Biochemist: The target is a 14.7 kDa archaeal ribonuclease H-like protein: MSIYLYVDGASKGNPGDAAIGLIIKDCNGKVLRKYKEYIGVATNNMAEYIALKKGLEIAAEYGKDITVMMDSRLLVKQMRKEYKVKKAHLREMMRKIEDIIARNNLNVSYIYIPREENADADRLANDAIIEHYNNNRM

The starting binder is a nanobody: QVQLVEYGGGSVQAGGYLRLSCVASGSTFSIVVAGWYRQAPGKERELVASITDDGRTNYADSVKGRFTISRDNAKNTVYLQMNSLKPEDTAVYYCAAINHRDLGKQYWGQGTQVTVSS

The predicted pose of the binder on its target:
Amino acid sequence: MSIYLYVDGASKGNPGDAAIGLIIKDCNGKVLRKYKEYIGVATNNMAEYIALKKGLEIAAEYGKDITVMMDSRLLVKQMRKEYKVKKAHLREMMRKIEDIIARNNLNVSYIYIPREENADADRLANDAIIEHYNNNRM
Amino acid sequence: QVQLVEYGGGSVQAGGYLRLSCVASGSTFSIVVAGWYRQAPGKERELVASITDDGRTNYADSVKGRFTISRDNAKNTVYLQMNSLKPEDTAVYYCAAINHRDLGKQYWGQGTQVTVSS
Repeated sequence: MSIYLYVDGASKGNPGDAAIGLIIKDCNGKVLRKYKEYIGVATNNMAEYIALKKGLEIAAEYGKDITVMMDSRLLVKQMRKEYKVKKAHLREMMRKIEDIIARNNLNVSYIYIPREENADADRLANDAIIEHYNNNRM
Repeated sequence: QVQLVEYGGGSVQAGGYLRLSCVASGSTFSIVVAGWYRQAPGKERELVASITDDGRTNYADSVKGRFTISRDNAKNTVYLQMNSLKPEDTAVYYCAAINHRDLGKQYWGQGTQVTVSS
């Protein structure tokens, strides 16, 4: 069963308060899962990697053929091995992502999409940041 | 065990200055991103300054031009220089950081009180 994983990371500032959002759809466009999580102070690029890792962990529960939709051209090219990952913490995250793929026997493709086509994942990430602010009120 | 410990809090009169430090203990902790949060009684916790391992910074509008975040990677320490302090800066200040090996997990200090009197 082929599934489509939309991921986005968001931050208020770069670095700033950050969160992830993701949506899993079947081949007919039916939403199978939504997920959001505040992740702390991070850069945009860190948030995108964290969203991808979490997204693949969750998506592996739904199928083995996964098409990942991302609005970061840099991350798509890095995951396709077209660009090198220079930051050590991001290389470590890439190794963790590759381990998830191997252990679950996943077949993964990475597709760039424009930001406006990733609006639902972006909204989830931003909602998680807003909820974090509301939940930390004394 | 990994701990973040804040130092440098205290009482100061308006217009004064303080320098906070946040020391990460543990030989395996390497700060990738750190931030200073503050929380006054009855208010939301606010991220006032943040810094990456390569020195990029971001500030809340309420502190821009008055506060400066910096880091010393050799000492695994993050600083907050607070100048031109105002009574509304009175809060508990918390250091938070993400470790190189634990992206997605934010560690917190216990906090240090800053009190700015008129």

How does it sit?

Structural biologist: The structures and binding effects are all computed, and would need experiments to confirm them. Numbering runs sequentially along each chain, without an antibody scheme. CDR1 rests against the target's V41, A42 and M46, CDR2 meets its P15 and K87, and CDR3 reaches the helices carrying I50, H89 and M93. The framework also contributes, touching target D17, Y38 and the C-terminal end.

Biochemist: Binder R56 grazes target N14, P15 and T43. What happens to binding with R56->Q?

Structural biologist: It is predicted to stay level, so the start remains the running best. Glutamine only brushes N14 and P15, suggesting a peripheral position.

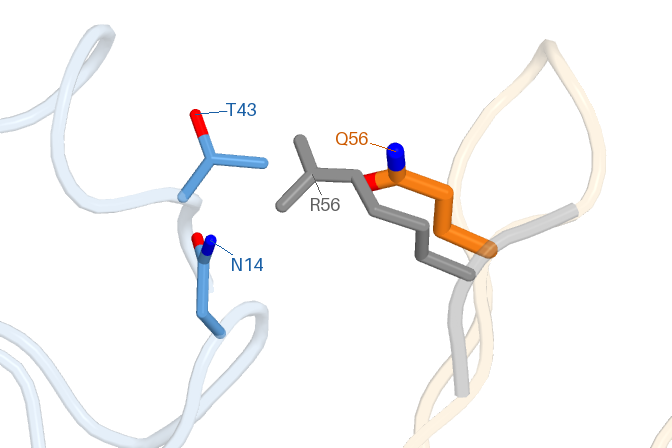
R56->Q beside target N14 and T43, with the old side chain gray, the new one orange and target residues blue. Dashes in these pictures mark polar contacts in a single prediction; a bond that most other predictions lack is treated as absent in the text.

Biochemist: Binder D53 forms a salt bridge with target K87. Does the D53->T design bind less well than the running best?

Structural biologist: Yes, far less well in the prediction, and no reliable pose emerges. Losing the negative charge near that lysine may matter.

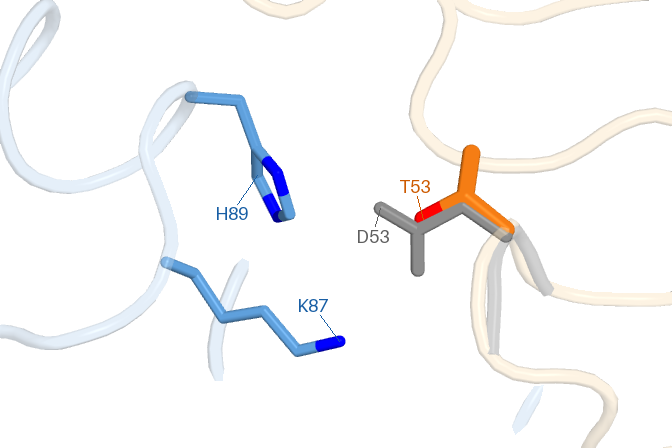
D53->T laid onto the earlier pose, with target K87 and H89.

Biochemist: Binder V33 nestles against target P15, V41, A42 and M46. How would you categorise V33->L?

Structural biologist: As strongly affinity-reducing, by computation. The binder can't be placed with confidence, perhaps because leucine's extra carbon crowds a snug site.

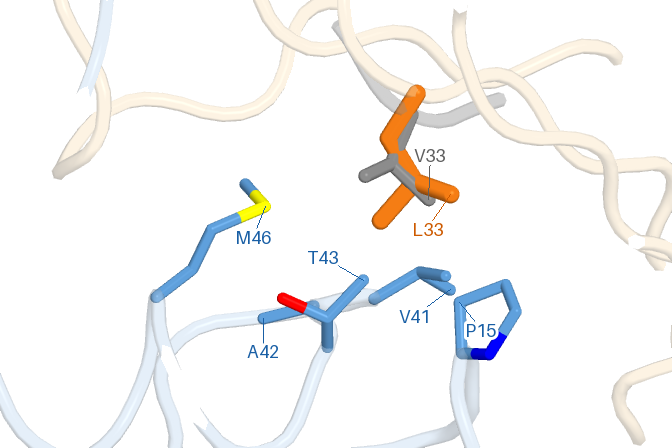
V33->L among target P15, V41, A42, T43 and M46.

Biochemist: Binder A34 just reaches target V41. What happens with A34->R?

Structural biologist: Predicted binding deteriorates sharply. The binder sits differently, and the arginine finds no steady partner. There is probably no room for a long, charged side chain in the original arrangement.

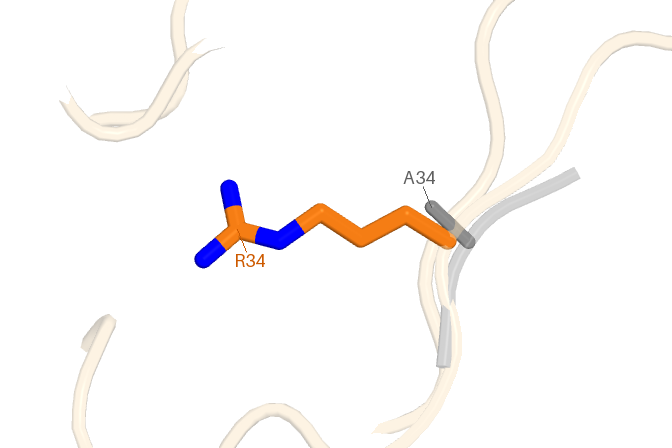
A34->R, with the old binder laid onto the new pose.

Biochemist: In CDR3, R101 hydrogen-bonds through its backbone to target K96. Does R101->L bind less well?

Structural biologist: No, it is predicted to bind better, and becomes the running best. Leucine keeps the backbone bond and leans against target E92. Removing a positive charge near K96 may also ease repulsion.

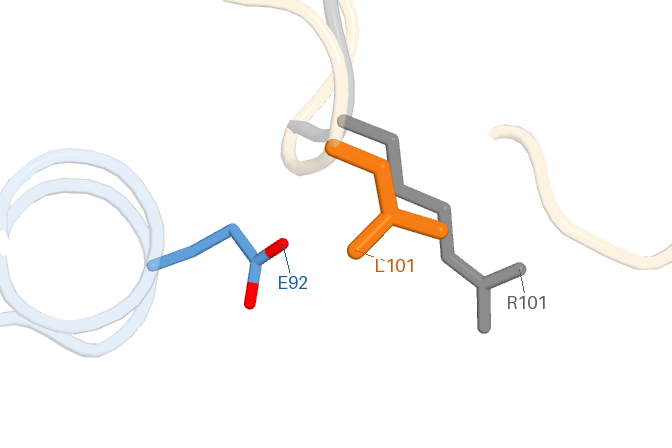
R101->L beside target E92.

Biochemist: With L101 in place, binder V33 touches target V41, A42 and M46. Where does V33->L fall on this background?

Structural biologist: Strongly affinity-reducing again in the model. Leucine touches all three and adds target P15, so the contacts alone don't explain the loss.

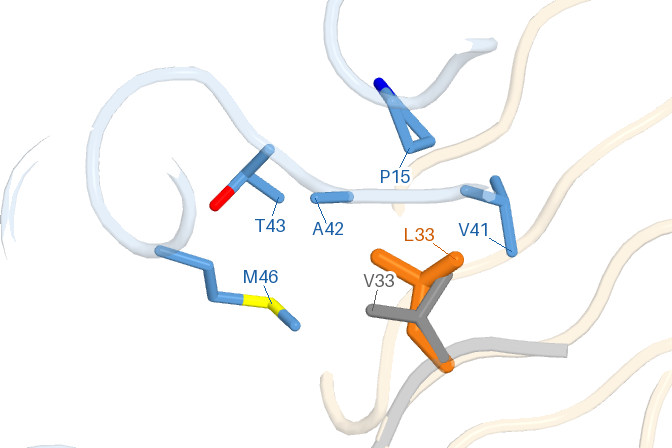
V33->L on the L101 background, with target P15, V41, A42, T43 and M46.

Biochemist: What happens when V33->Y puts an aromatic ring at that patch?

Structural biologist: Binding is expected to deteriorate greatly. No dependable pose appears, and tyrosine is plausibly too bulky for the space valine fills.

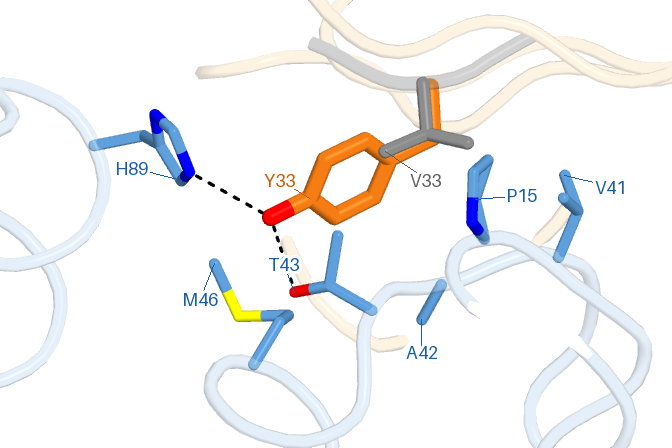
V33->Y with target P15, V41, A42, T43, M46 and H89.

Biochemist: Does V33->M, with a flexible chain in the same place, bind less well than the running best?

Structural biologist: Yes, predicted binding is weaker. Methionine touches target V41, T43 and M46 but leaves A42, and binder V32 loses its contact with M46. Flexibility may soften the cost of extra length without removing it.

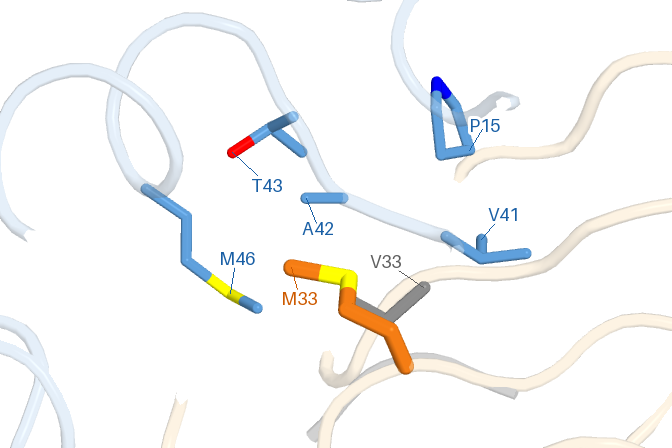
V33->M with target P15, V41, A42, T43 and M46.

Biochemist: G104 in CDR3 lightly brushes target I50. How would you classify G104->F?

Structural biologist: Affinity-neutral in the prediction, so glycine stays. The ring lies against target I50, K53, M93 and K96, but binder L103 loses I50. The gain and loss may cancel.

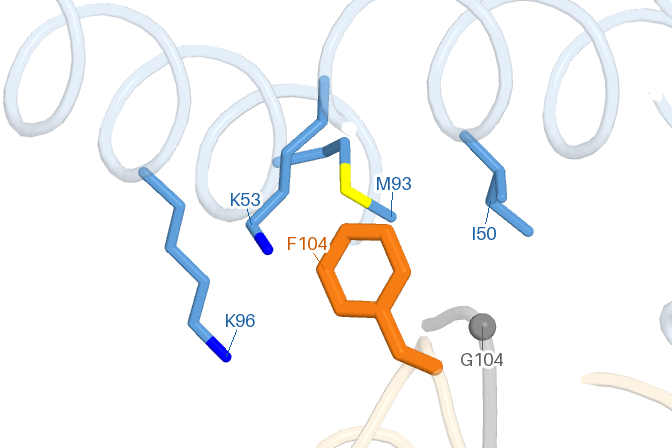
G104->F with target I50, K53, M93 and K96.

Biochemist: I98, also in CDR3, rests on target M46. What happens to binding with I98->K?

Structural biologist: Computed binding improves, and K98 joins L101 in the running best. Lysine hydrogen-bonds to the backbone of target I39 and V41. Its long chain and terminal amine suit the carbonyl oxygens of a strand, which probably explains the gain. Elsewhere, binder N58 shifts from target G13 to P15, and binder D53 loses its salt bridge to target K87.

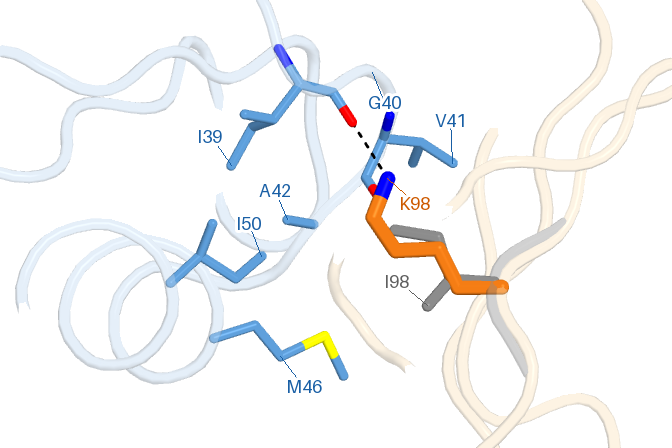
I98->K with target I39, G40, V41, A42, M46 and I50.

Biochemist: Binder D53 now only skims target K87 and H89. Does D53->S bind less well?

Structural biologist: Yes, far less well by prediction, with no trustworthy pose. Such faint contacts don't account for that. Aspartate might supply longer-range attraction or help shape CDR2.

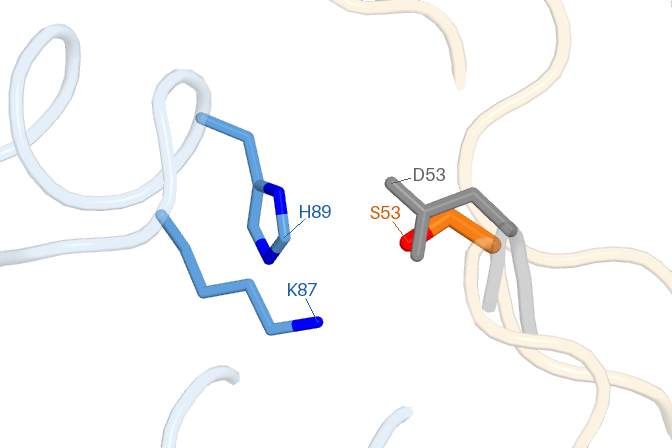
D53->S laid onto the earlier pose, with target K87 and H89.

Biochemist: Binder R56 now hydrogen-bonds to the backbone of target N14. Which category fits R56->S?

Structural biologist: Affinity-neutral, as modelled, and it isn't kept. Serine gives up that bond and only grazes target P15. Binder V33 picks up P15, while binder H100 gains target A88 and H89, possibly compensating.

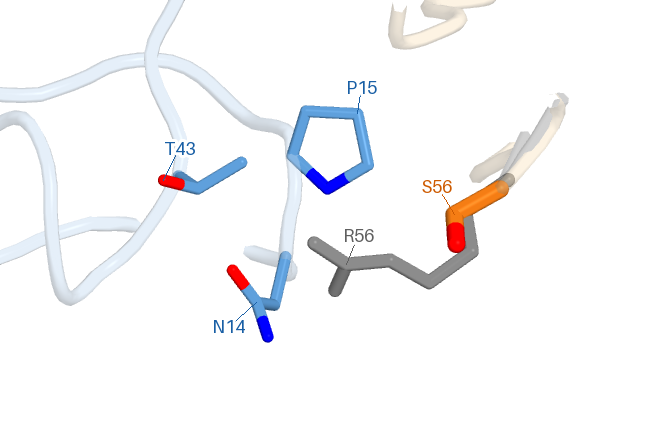
R56->S near target N14, P15 and T43.

Biochemist: What happens if R56->D reverses the charge of that same arginine?

Structural biologist: Predicted binding stays level, and arginine remains. Aspartate also loses the bond and scarcely reaches target P15, so neither the bond nor the charge seems important here.

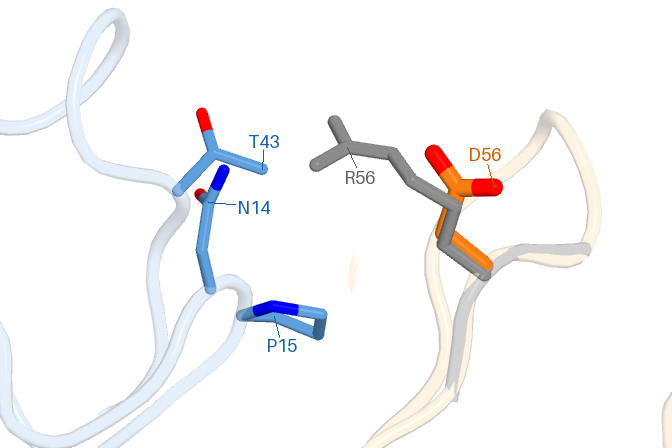
R56->D near target N14, P15 and T43.

Biochemist: Binder L103 sits against M46, I50, H89 and M93 on the target's helices. Does L103->F bind less well?

Structural biologist: No, it is expected to bind about as well, and leucine stays. Phenylalanine keeps those partners and adds target Y49 and L90. Binder H100 gains target H89, but binder L101 loses its bond to target K96. This largely hydrophobic patch seems to accept a ring without rewarding it.

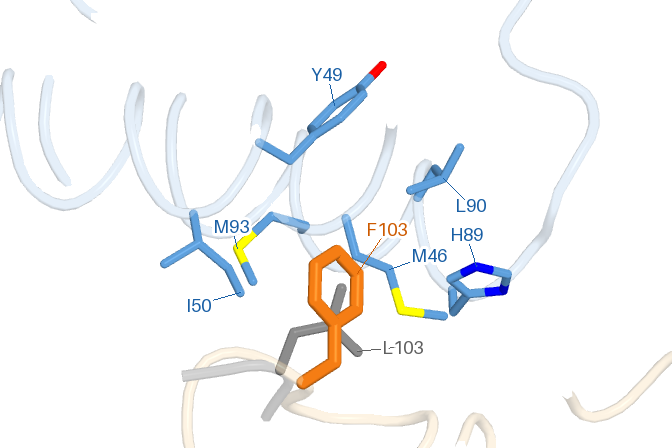
L103->F with target M46, Y49, I50, H89, L90 and M93.

Biochemist: Back at binder D53, on the fringe of target K87 and H89, how would you categorise D53->W?

Structural biologist: Strongly affinity-reducing in the prediction. The binder adopts another pose, with tryptophan against target I111. Bulk may contribute, but serine and threonine also fare badly, so losing aspartate looks like the common cause.

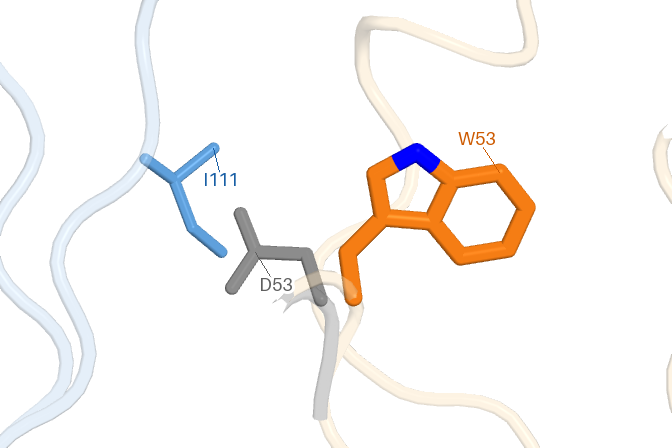
D53->W with target I111, the old binder laid onto the new pose.

Biochemist: Binder L101 has its backbone bond to target K96. What happens with the replacement L101->F?

Structural biologist: Modelled binding stays level, leaving the running best unchanged. The bond persists, and binder H100 gains contact with target H89. A backbone bond needs no particular side chain, which may be why either hydrophobic residue serves.

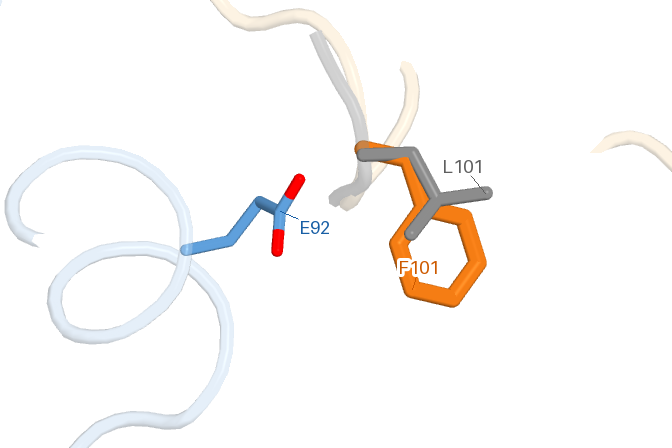
L101->F beside target E92.

Biochemist: Binder V33 still lies against target V41, A42 and M46. Does V33->H bind less well than the running best?

Structural biologist: Yes, predicted binding is far weaker, and the pose is uncertain. A rigid, polar ring probably fits this tight, nonpolar site poorly.

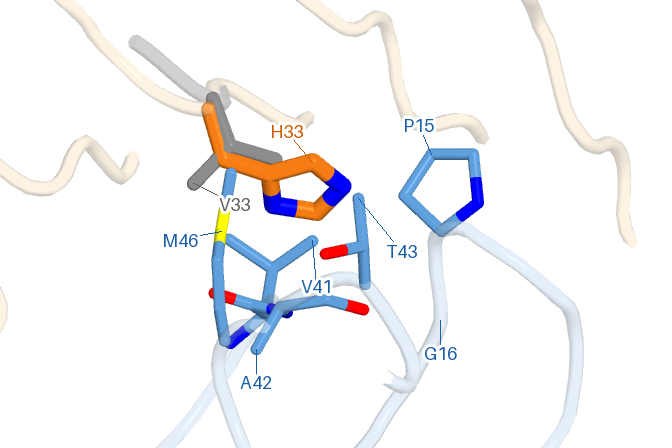
V33->H laid onto the earlier pose, with target P15, G16, V41, A42, T43 and M46.

Biochemist: Which design is best overall?

Structural biologist: The one carrying R101->L and I98->K. It is predicted to bind far better than the start, with a confidently modelled interface.

Its sequence is: QVQLVEYGGGSVQAGGYLRLSCVASGSTFSIVVAGWYRQAPGKERELVASITDDGRTNYADSVKGRFTISRDNAKNTVYLQMNSLKPEDTAVYYCAAKNHLDLGKQYWGQGTQVTVSS

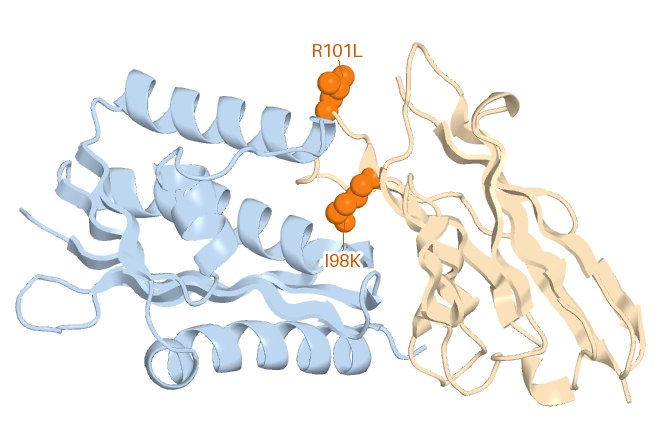
The final complex, with the target pale blue, the binder pale orange, and the changed side chains K98 and L101 as orange spheres.

Biochemist: What does this target want from a binder?

Structural biologist: In CDR3, the predictions favor lysine at 98 to donate hydrogen bonds to the target backbone at I39 and V41, and a hydrophobic residue over arginine at 101, near target K96. Leucine or phenylalanine at 103 covers the patch around target M46, I50 and M93.

They also favor keeping the binder's compact V33 against target V41, A42 and M46, and its aspartate at 53. Every replacement tried at either position lowers predicted affinity. Binder position 56, by contrast, accepts positive, neutral or negative polar side chains.

Other contacts in the final model are untested: binder D54 pairs with target K87, binder S50, T52 and N58 surround target P15, and framework Y37 hydrogen-bonds to target D17, Y38 and V41.

The things to avoid in the binder are larger side chains at 33, arginine at 34 and giving up D53. Extra aromatic bulk at 101, 103 or 104 brings no predicted gain, even where it touches more of the target.